# Designing a minibinder against a Phycisphaerales PEP-CTERM protein

Target, a PEP-CTERM protein-sorting domain-containing protein from Phycisphaerales, or possibly one domain of it: MKTTKLLTMLIALLTIAMMSQKSQAALVLDFDTDSYGNAIQAGQFIDNEYANWGINISAYNQYGPDYAITFDTAHPTGNDPDLETPGYNNSVDLHNVLIIADSITDNNNDDLVDDPNDQAGSFPGYIQFDFDADQSGDVTFSFLDIEESGGSISFLLDGVLQSGFSLAPNGDNGYSSFTRGAALFDSIKVHFAGSGALASVTVVPEPASMSLLAFGALMIGMRPKRKRVA

Starting design, an 84-residue minibinder: MKRKRKNNFEDFLEELKELAGEENDEEFDREYEKYINSGEVKELFEEFIANSEDLGLSEEEQEYAAAFFAYEIIESIKARAKKQ

Predicted complex (target, then binder):
């Protein structure tokens, strides 16, 4: 058997490679199914539904209560046909999407907002995603009905901006997606310039496995080579 | 000719300096100078503008987006100052 040190380094490298391969599995926040596999209802308040994946959601609303809620695009509410799918300017079937709530009225006391509608005031606020563990790389977003320019997506680490991107309008009832990211982040803010909805967020989970991978790569890179490589 | 764009870093920095002056806080001022002088804000701004141009945003649309960027930079400086 070769030296124990060399075998130990090979096992560590293979372990890191295997963990990196598993960390490529995507997590899709579609707002239809939570991280425990339970259905999400229309008008549901969204905060810890994805906590099993280490993701917590919050909202800021400049014109009202600070809640993110689901909106059923198949049965539009709030007299808001612009959030219908399939609709006039989209051919997708999204079911639930995530909005900053215009109102949180619950007259029938079922813990669901009675008449979901998005907060469509100018620069109405943001939806924030907080990660239990530091993340790295790309996140794919999809949006419905982003009519106004001036929105943005910010990737943050300990409250400090790591990357910022413009949120392009997709028109009335339109649907779009794009991929953005940062080298390291623990939260994302999606800033709305006006009306609109967040249809999905797709992440590659990077909790403890990325910390272990970064540590392993650092350990390998810091070890001096004692023999010349031929 | 009158310059109207906030997608130029020099004009952006002038606006950022006005916002920063409203803080009246020594730790914020120290972190502001460190952050600006490190070149990090310039790199972030250039990346943001390049993304906006790749999306085909007009100059007016870029000006609206830059307002959010300025606020996030101020919040970043506040976050750095709290860690001191």
């Amino acid at each position: 058997m070769k030296t124990t040190k060399l075998l130990t380094m090979l096992i560590a490298l293979l372990t890191i490679a295997m963990m990196s391969q598993k960390s490529q599995a995507a997590l899709v926040l579609d707002f239809d199914t939570d991280s425990y596999g339970n259905a999400i209802q229309a008008g549901q308040f969204i905060d810890n539904e994805y906590a099993n994946w280490g993701i917590n959601i919050s909202a800021y609303n400049q014109y009202g209560p600070d809640y993110a809620i689901t909106f059923d695009t198949a049965h539009p509410t709030g007299n808001d046909p612009d959030l219908e799918t399939p609709g006039y300017n989209n051919s997708v079937d999204l079911h639930n999407v995530l909005i900053i709530a215009d109102s949180i009225t619950d007259n029938n006391n079922d813990d669901l907002v009675d008449d979901p509608n998005d907060q469509a005031g100018s620069f109405p606020g943001y939806i924030q995603f907080d990660f239990d563990a530091d993340q790295s790389g790309d996140v794919t977003f999809s949006f419905l009905d982003i009519e106004e320019s001036g929105g943005s997506i910010s990737f943050l680490l300990d409250g400090v901006l790591q990357s910022g991107f413009s949120l392009a309008p997709n028109g009335d009832n339109g649907y779009s997606s794009f991929t953005r990211g940062a080298a390291l982040f623990d939260s994302i803010k999606v800033h709305f310039a006006g009306s609109g909805a967040l249809a999905s967020v797709t992440v590659v989970p990077e909790p403890a496995s990325m910390s272990l991978l970064a540590f392993g790569a650092l350990m390998i890179g810091m070890r001096p080579k004692r023999k010349r490589v031929a | 000719m009158k310059r109207k764009r906030k997608n130029n870093f020099e004009d952006f920095l002038e606006e950022l300096k006005e916002l920063a002056g409203e803080e009246n806080d020594e730790e914020f001022d120290r972190e502001y100078e460190k952050y600006i002088n490190s070149g990090e804000v310039k790199e972030l701004f250039e990346e943001f503008i390049a993304n906006s141009e790749d999306l085909g945003l007009s100059e007016e649309e870029q000006e609206y987006a830059a307002a959010f960027f300025a606020y996030e930079i101020i919040e970043s400086i506040k976050a750095r100052a709290k860690k001191q």

The site consisted of target strands carrying S152, S154, V160 to S166 and H191, bordered by loops containing S149 to G151, D158, G159 and A168. Binder helix 3 lay along target G164 to A168. Binder helix 4 stretched from target F123 and S149, past L161 and K189, to D158.

None of these binders was made or assayed; all structures and binding effects are computed predictions. Each trial edited the baseline, meaning the best design up to that point.

Trial 1. The predicted change in binding for E47L was a large decrease. Binder E47, on helix 3, had made no lasting contact with the target, yet with leucine there the complex could not be modelled reliably. Losing a surface charge may have mattered, but the contacts offered no explanation.

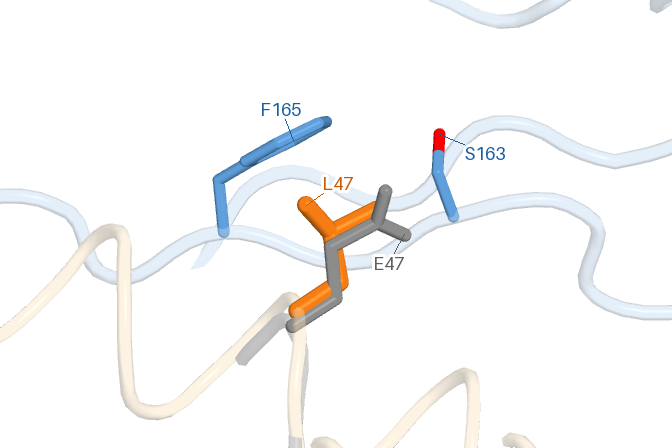
E47L near target S163 and F165, with the old side chain gray, the new one orange and target residues blue. The close-ups each come from a single predicted structure, whose polar contacts are dashed; a bond that most other predictions lack is treated as absent in the text.

Trial 2. With A65E and E75A, predicted affinity went down. On helix 4, A65 had rested against target G150; glutamate kept that contact and added a hydrogen bond to target S166. Position 75 only grazed target G159, before and after. The new bond did not secure a gain, perhaps because bringing a charge into an interface costs it favorable interactions with water.

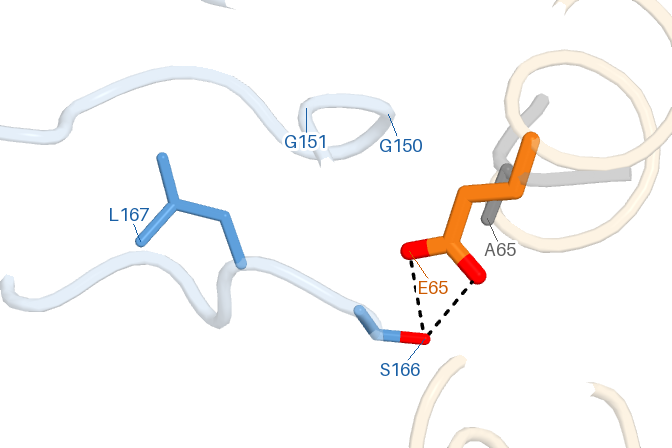
A65E with target G150, G151, S166 and L167.

Trial 3. L55K, A65K and F69W together brought a steep predicted decline from the baseline. Binder L55 had covered target S166 and A168, A65 had met G150, and F69 had leaned on L161. The variant could not be placed with confidence. Lysines and a larger ring may have crowded these nonpolar contacts, though no edit was isolated.

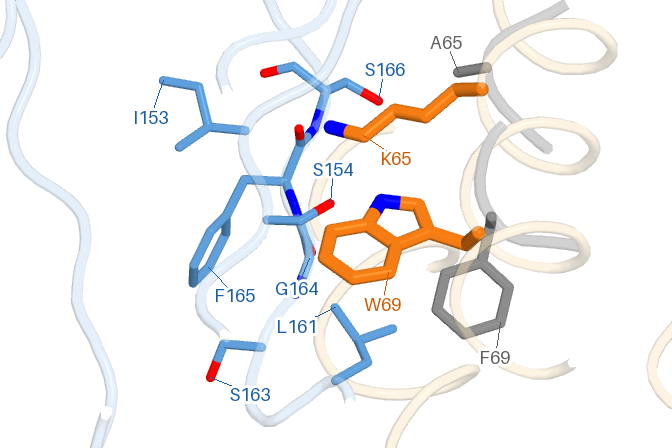
A65K and F69W, overlaid on the baseline's pose, with target S154, L161 and S163 to S166.

Trial 4. Given E47Q, F68I and S76T, affinity was expected to fall sharply. Binder F68 had spread over target F123, G150, G151 and H191, while S76 had touched V160 and hydrogen-bonded to the L161 backbone. E47 lay outside the interface. No dependable binding geometry emerged. Isoleucine and threonine branch near the backbone, which could have strained helix 4.

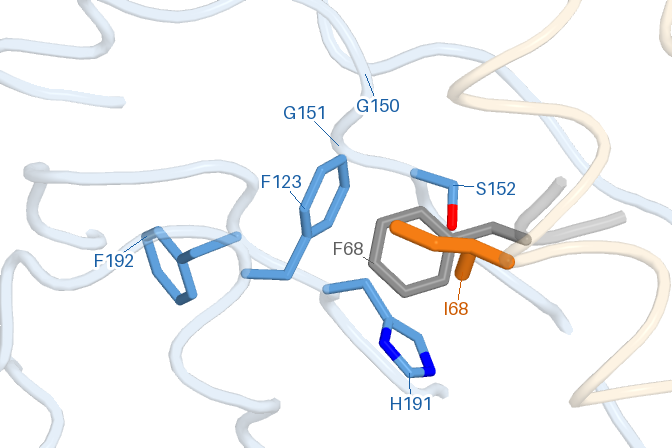
F68I with target F123, G150 to S152, H191 and F192.

Trial 5. L44I, E47L and R80Q made the binder a looser predicted partner for the target. On helix 3, I44 pressed against target L161 and Q162, which leucine had merely brushed, and L47 reached F165. Q80 kept arginine's contact with V160. However, binder F48 left target G164, N51 lost its bond to the S166 backbone, and L55 left S166. These losses plausibly outweighed the new packing, and E47L evidently did not always prevent a modelled complex.

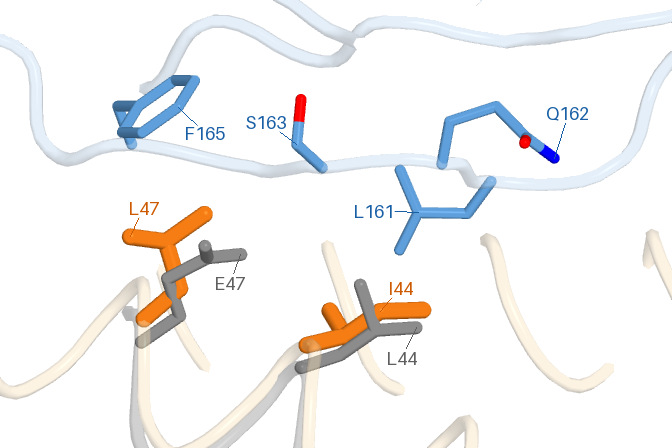
L44I and E47L with target L161, Q162, S163 and F165.

Trial 6. For F68N, the predicted change in binding was an increase. The phenylalanine on helix 4 had lain over target F123, G150, G151 and H191. Asparagine retained the F123 contact and hydrogen-bonded to the G150 backbone, while binder Y64 gained contact with target S149 and F69 with G164. Glycine leaves its backbone accessible, so a short amide probably suited this loop better than a hydrophobic ring. F68N entered the baseline.

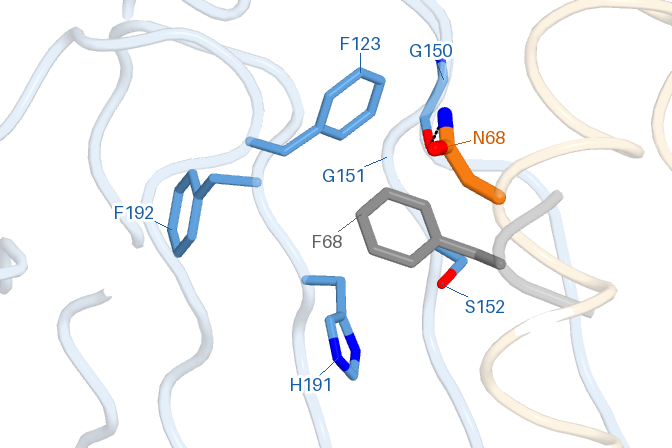
F68N with target F123, G150 to S152, H191 and F192.

Trial 7. Under N51K, N68P and S76D, predicted affinity dropped a long way. Binder N51, N68 and S76 had bonded to the target backbone at S166, G150 and L161, respectively, and the variant had no trustworthy placement. Proline disrupts helices and cannot donate a hydrogen bond, and aspartate is ill suited to the nonpolar V160 side chain. Any of the edits could have contributed.

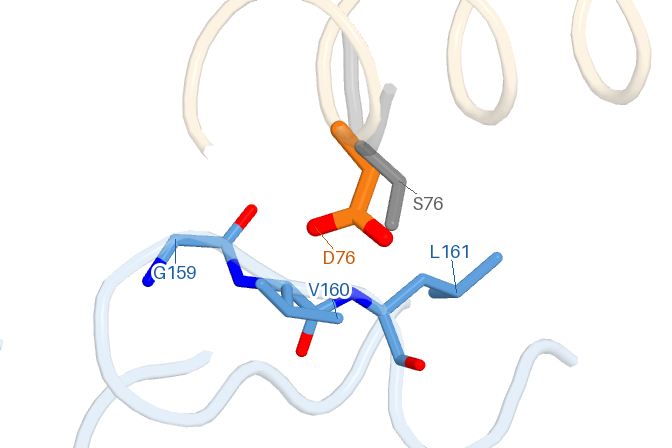
S76D, overlaid on the baseline's pose, with target G159, V160 and L161.

Trial 8. Y64A with Y71F gave a predicted improvement over the baseline. On helix 4, alanine only skimmed target F123, S149 and G150, where Y64 had sat firmly. F71 met target H191, whereas Y71 had lacked a stable contact. Binder A65, N68 and E72 gained contacts with G150, H191 and S154, respectively, although helix 3 lost some, including the N51 bond to S166. Helix 4 may have settled more closely around H191. Both edits were carried forward, with their separate effects unknown.

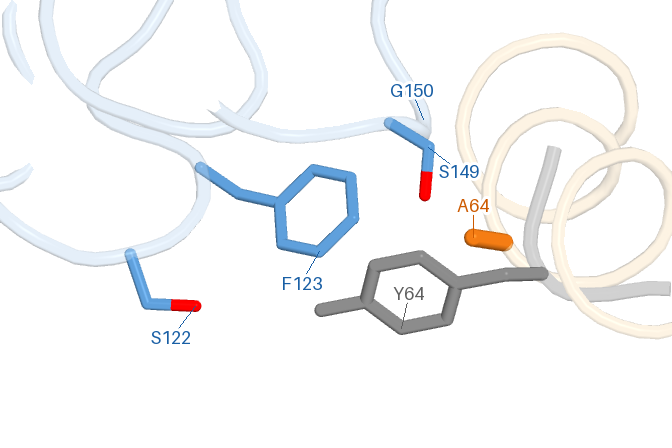
Y64A with target S122, F123, S149 and G150.

Trial 9. Given N51Q, L55Q and F69L, affinity was expected to rise. On helix 3, Q51 kept asparagine's contact with target F165, reached R180, and hydrogen-bonded to the backbone and side chain of S166. Q55 exchanged leucine's packing against S166 and F178 for bonds to the S166 side chain and the S166 and A168 backbone. On helix 4, L69 touched target L161 more lightly than phenylalanine had, while binder L44 gained contact with it. Glutamine's reach and its ability to donate and accept hydrogen bonds probably suited this polar stretch. All three edits joined the baseline as a set.

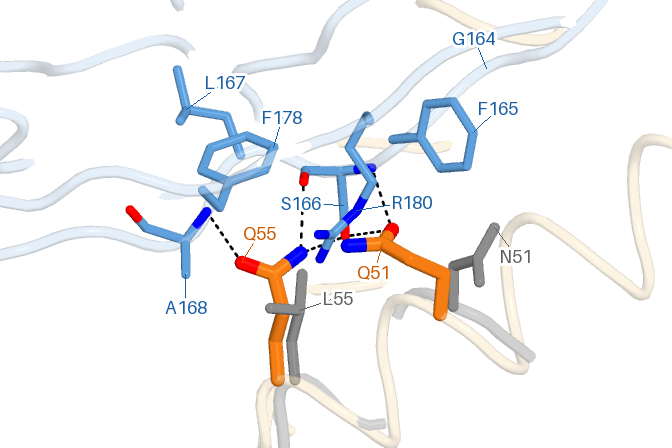
L55Q and N51Q with target G164 to A168, F178 and R180.

Trial 10. E72Q, I73L and K83R yielded a far looser predicted partner. Binder E72, in the middle of helix 4, had contacted target S154 and L161, formed a salt bridge with K189 and hydrogen-bonded to H191. I73 had grazed L161, and K83 had paired with D158. The variant's position on the target was uncertain. Neutralizing E72 was the likeliest cause, since the other edits preserved hydrophobicity or charge, but it was not tested alone.

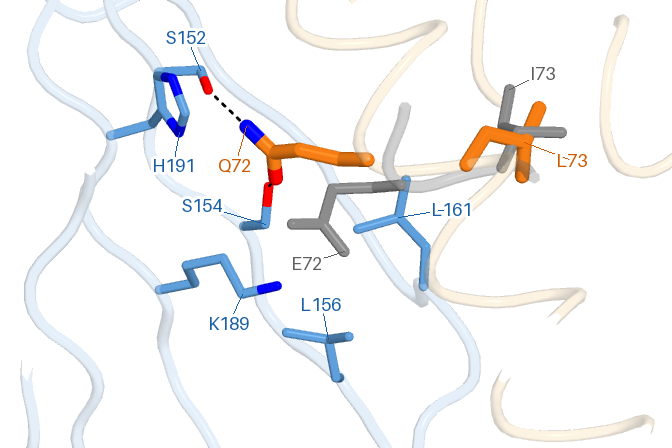
E72Q and I73L with target S152, S154, L156, L161, K189 and H191.

Trial 11. The modelled effect of L69W and E72Y on binding was a large decrease. Binder L69 had lightly touched target L161 and G164, and E72 had engaged K189 and H191. No reliable complex was obtained. Tyrosine could not replace the salt bridge, and tryptophan, also present in trial 3, may have been too bulky at position 69.

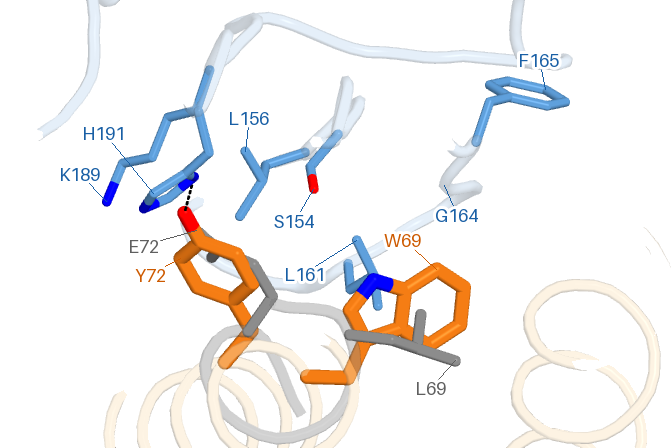
E72Y and L69W with target S154, L156, L161, G164, F165, K189 and H191.

Trial 12. With I36V, L44I and K83Q, predicted affinity moved down. Position 36, on helix 2, stayed clear of the target, and I44 still met target L161. Near the end of helix 4, Q83 replaced the salt bridge to target D158 with a bond to its backbone. Binder Q51 and Q55 lost their bonds to the S166 side chain, and Q55 its bond to A168, suggesting a disturbance along helix 3.

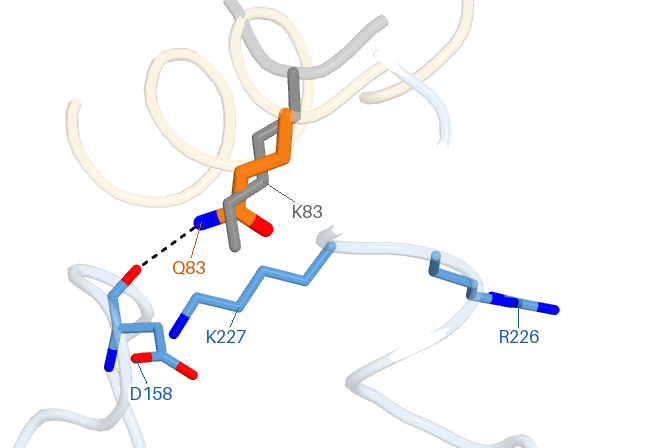
K83Q with target D158, R226 and K227.

Trial 13. E22A, D29A and F45H produced no real departure from the baseline in predicted affinity. These positions, on helices 1, 2 and 3 respectively, had no persistent target contact before or after, which probably explained the tolerance. The edits were not kept.

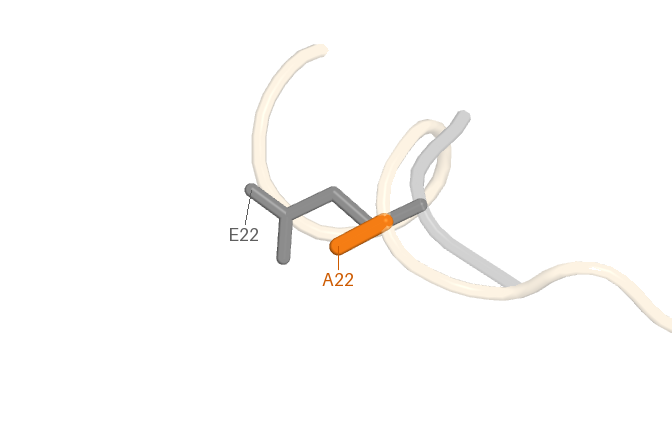
E22A, with no target residue close enough to be drawn.

Trial 14. Given L44I and K83Q, affinity was expected to decrease. I44 again kept the contact with target L161, and Q83 again bonded to the D158 backbone. Binder L69 gained packing against L161, but F48 left G164, and Q51 and Q55 lost their bonds to the S166 side chain. The decline in trial 12 therefore had not required I36V.

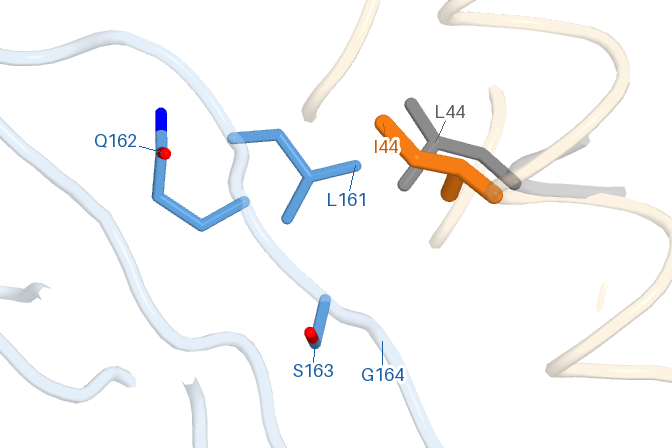
L44I with target L161 to G164.

Trial 15. With F48Y, F71L and I73A built in, the binder was modelled as a much looser partner. Binder F48 had lain along target G164 to S166; tyrosine kept F165 and bonded to S166, while Q51 and Q55 lost bonds to that serine. L71 gave up the H191 contact, and A73 still only brushed L161. The added hydroxyl may have competed with the glutamines, though the other edits could also have mattered.

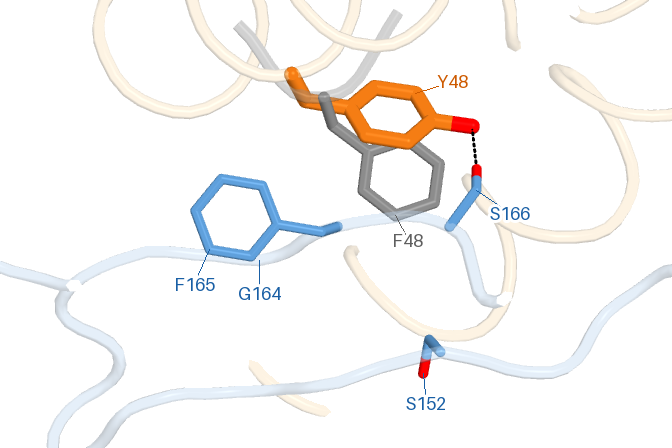
F48Y with target S152, G164, F165 and S166.

Trial 16. For S52E, the predicted change in binding was a steep decrease. Glutamate kept the hydrogen bond that this helix 3 serine had made to target S166 and added packing against it. However, binder F48 lost contact with S166, and Q51 lost its bonds there. The longer, charged side chain apparently displaced its neighbors from their shared partner.

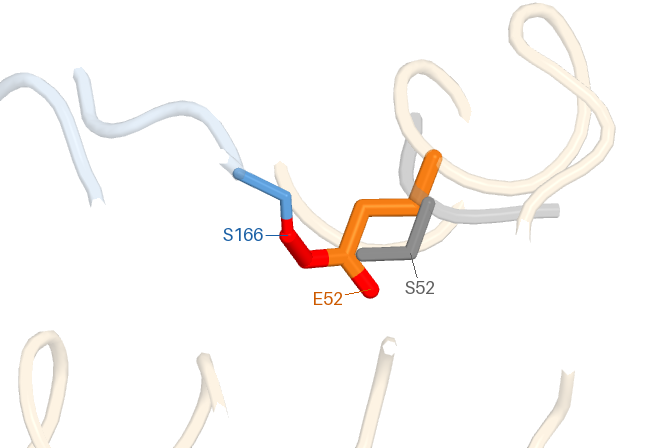
S52E with target S166.

Trial 17. With E40Q and K83Q, predicted affinity stayed about level. Position 40, on helix 3, remained off the target, and Q83 once more traded the D158 salt bridge for a backbone bond. Unless E40Q compensated, that trade cost little. This pointed to L44I in trials 12 and 14, where its branched side chain may have shifted helix 3. The baseline was unchanged.

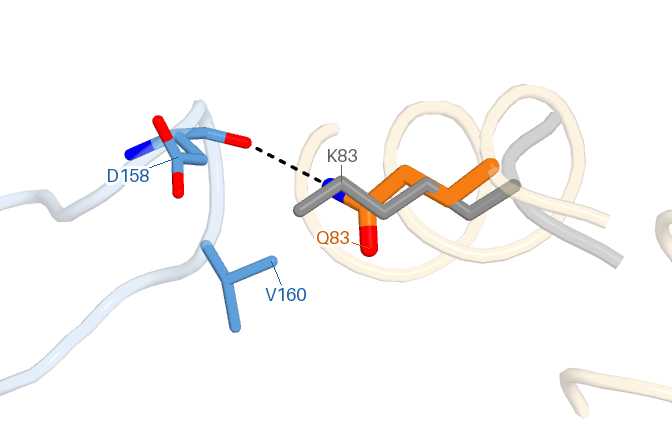
K83Q with target D158 and V160.

The best design was the one from trial 9, carrying N51Q, L55Q, Y64A, F68N, F69L and Y71F. It was predicted to bind far better than the start, with a confidently modelled interface.

Final design: MKRKRKNNFEDFLEELKELAGEENDEEFDREYEKYINSGEVKELFEEFIAQSEDQGLSEEEQEAAAANLAFEIIESIKARAKKQ

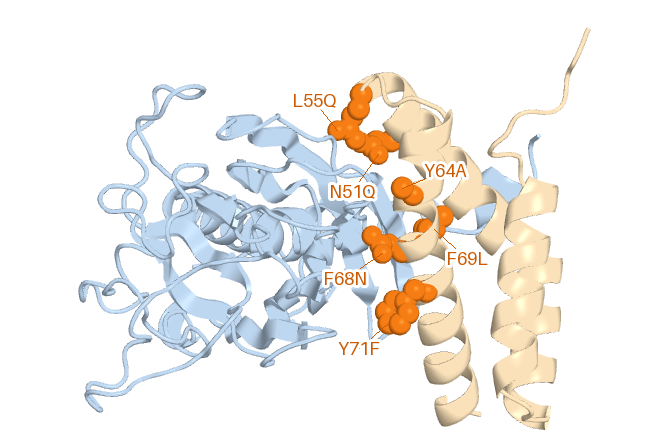
The whole final complex, with the target pale blue, the binder pale orange and side chains that differ from the start as orange spheres.

On helix 3, the predictions favored neutral hydrogen-bonding side chains around target S166: glutamines at binder positions 51 and 55, and a small serine at 52. Beside them, F48 covered target G164 to S166, and leucine seemed preferable to isoleucine at 44, against L161.

On helix 4, they favored a short amide at 68, which in the final design bonded to target S152 and the G150 backbone, and phenylalanine at 71 against H191. The best design also kept an acid at 72 for K189 and H191, serine at 76 for the L161 backbone, alanines at 64 and 65, and leucine at 69. Most of these preferences came from grouped edits and remained tentative. Position 83 appeared to accept lysine or glutamine opposite D158.

The clearest changes to avoid were S52E and E47L, each predicted to be very damaging alone. Variants with a charge at 65, tryptophan at 69 or no acid at 72 also fared poorly. Overall, the predictions favored preserving the network around target S166 over adding contacts at its expense.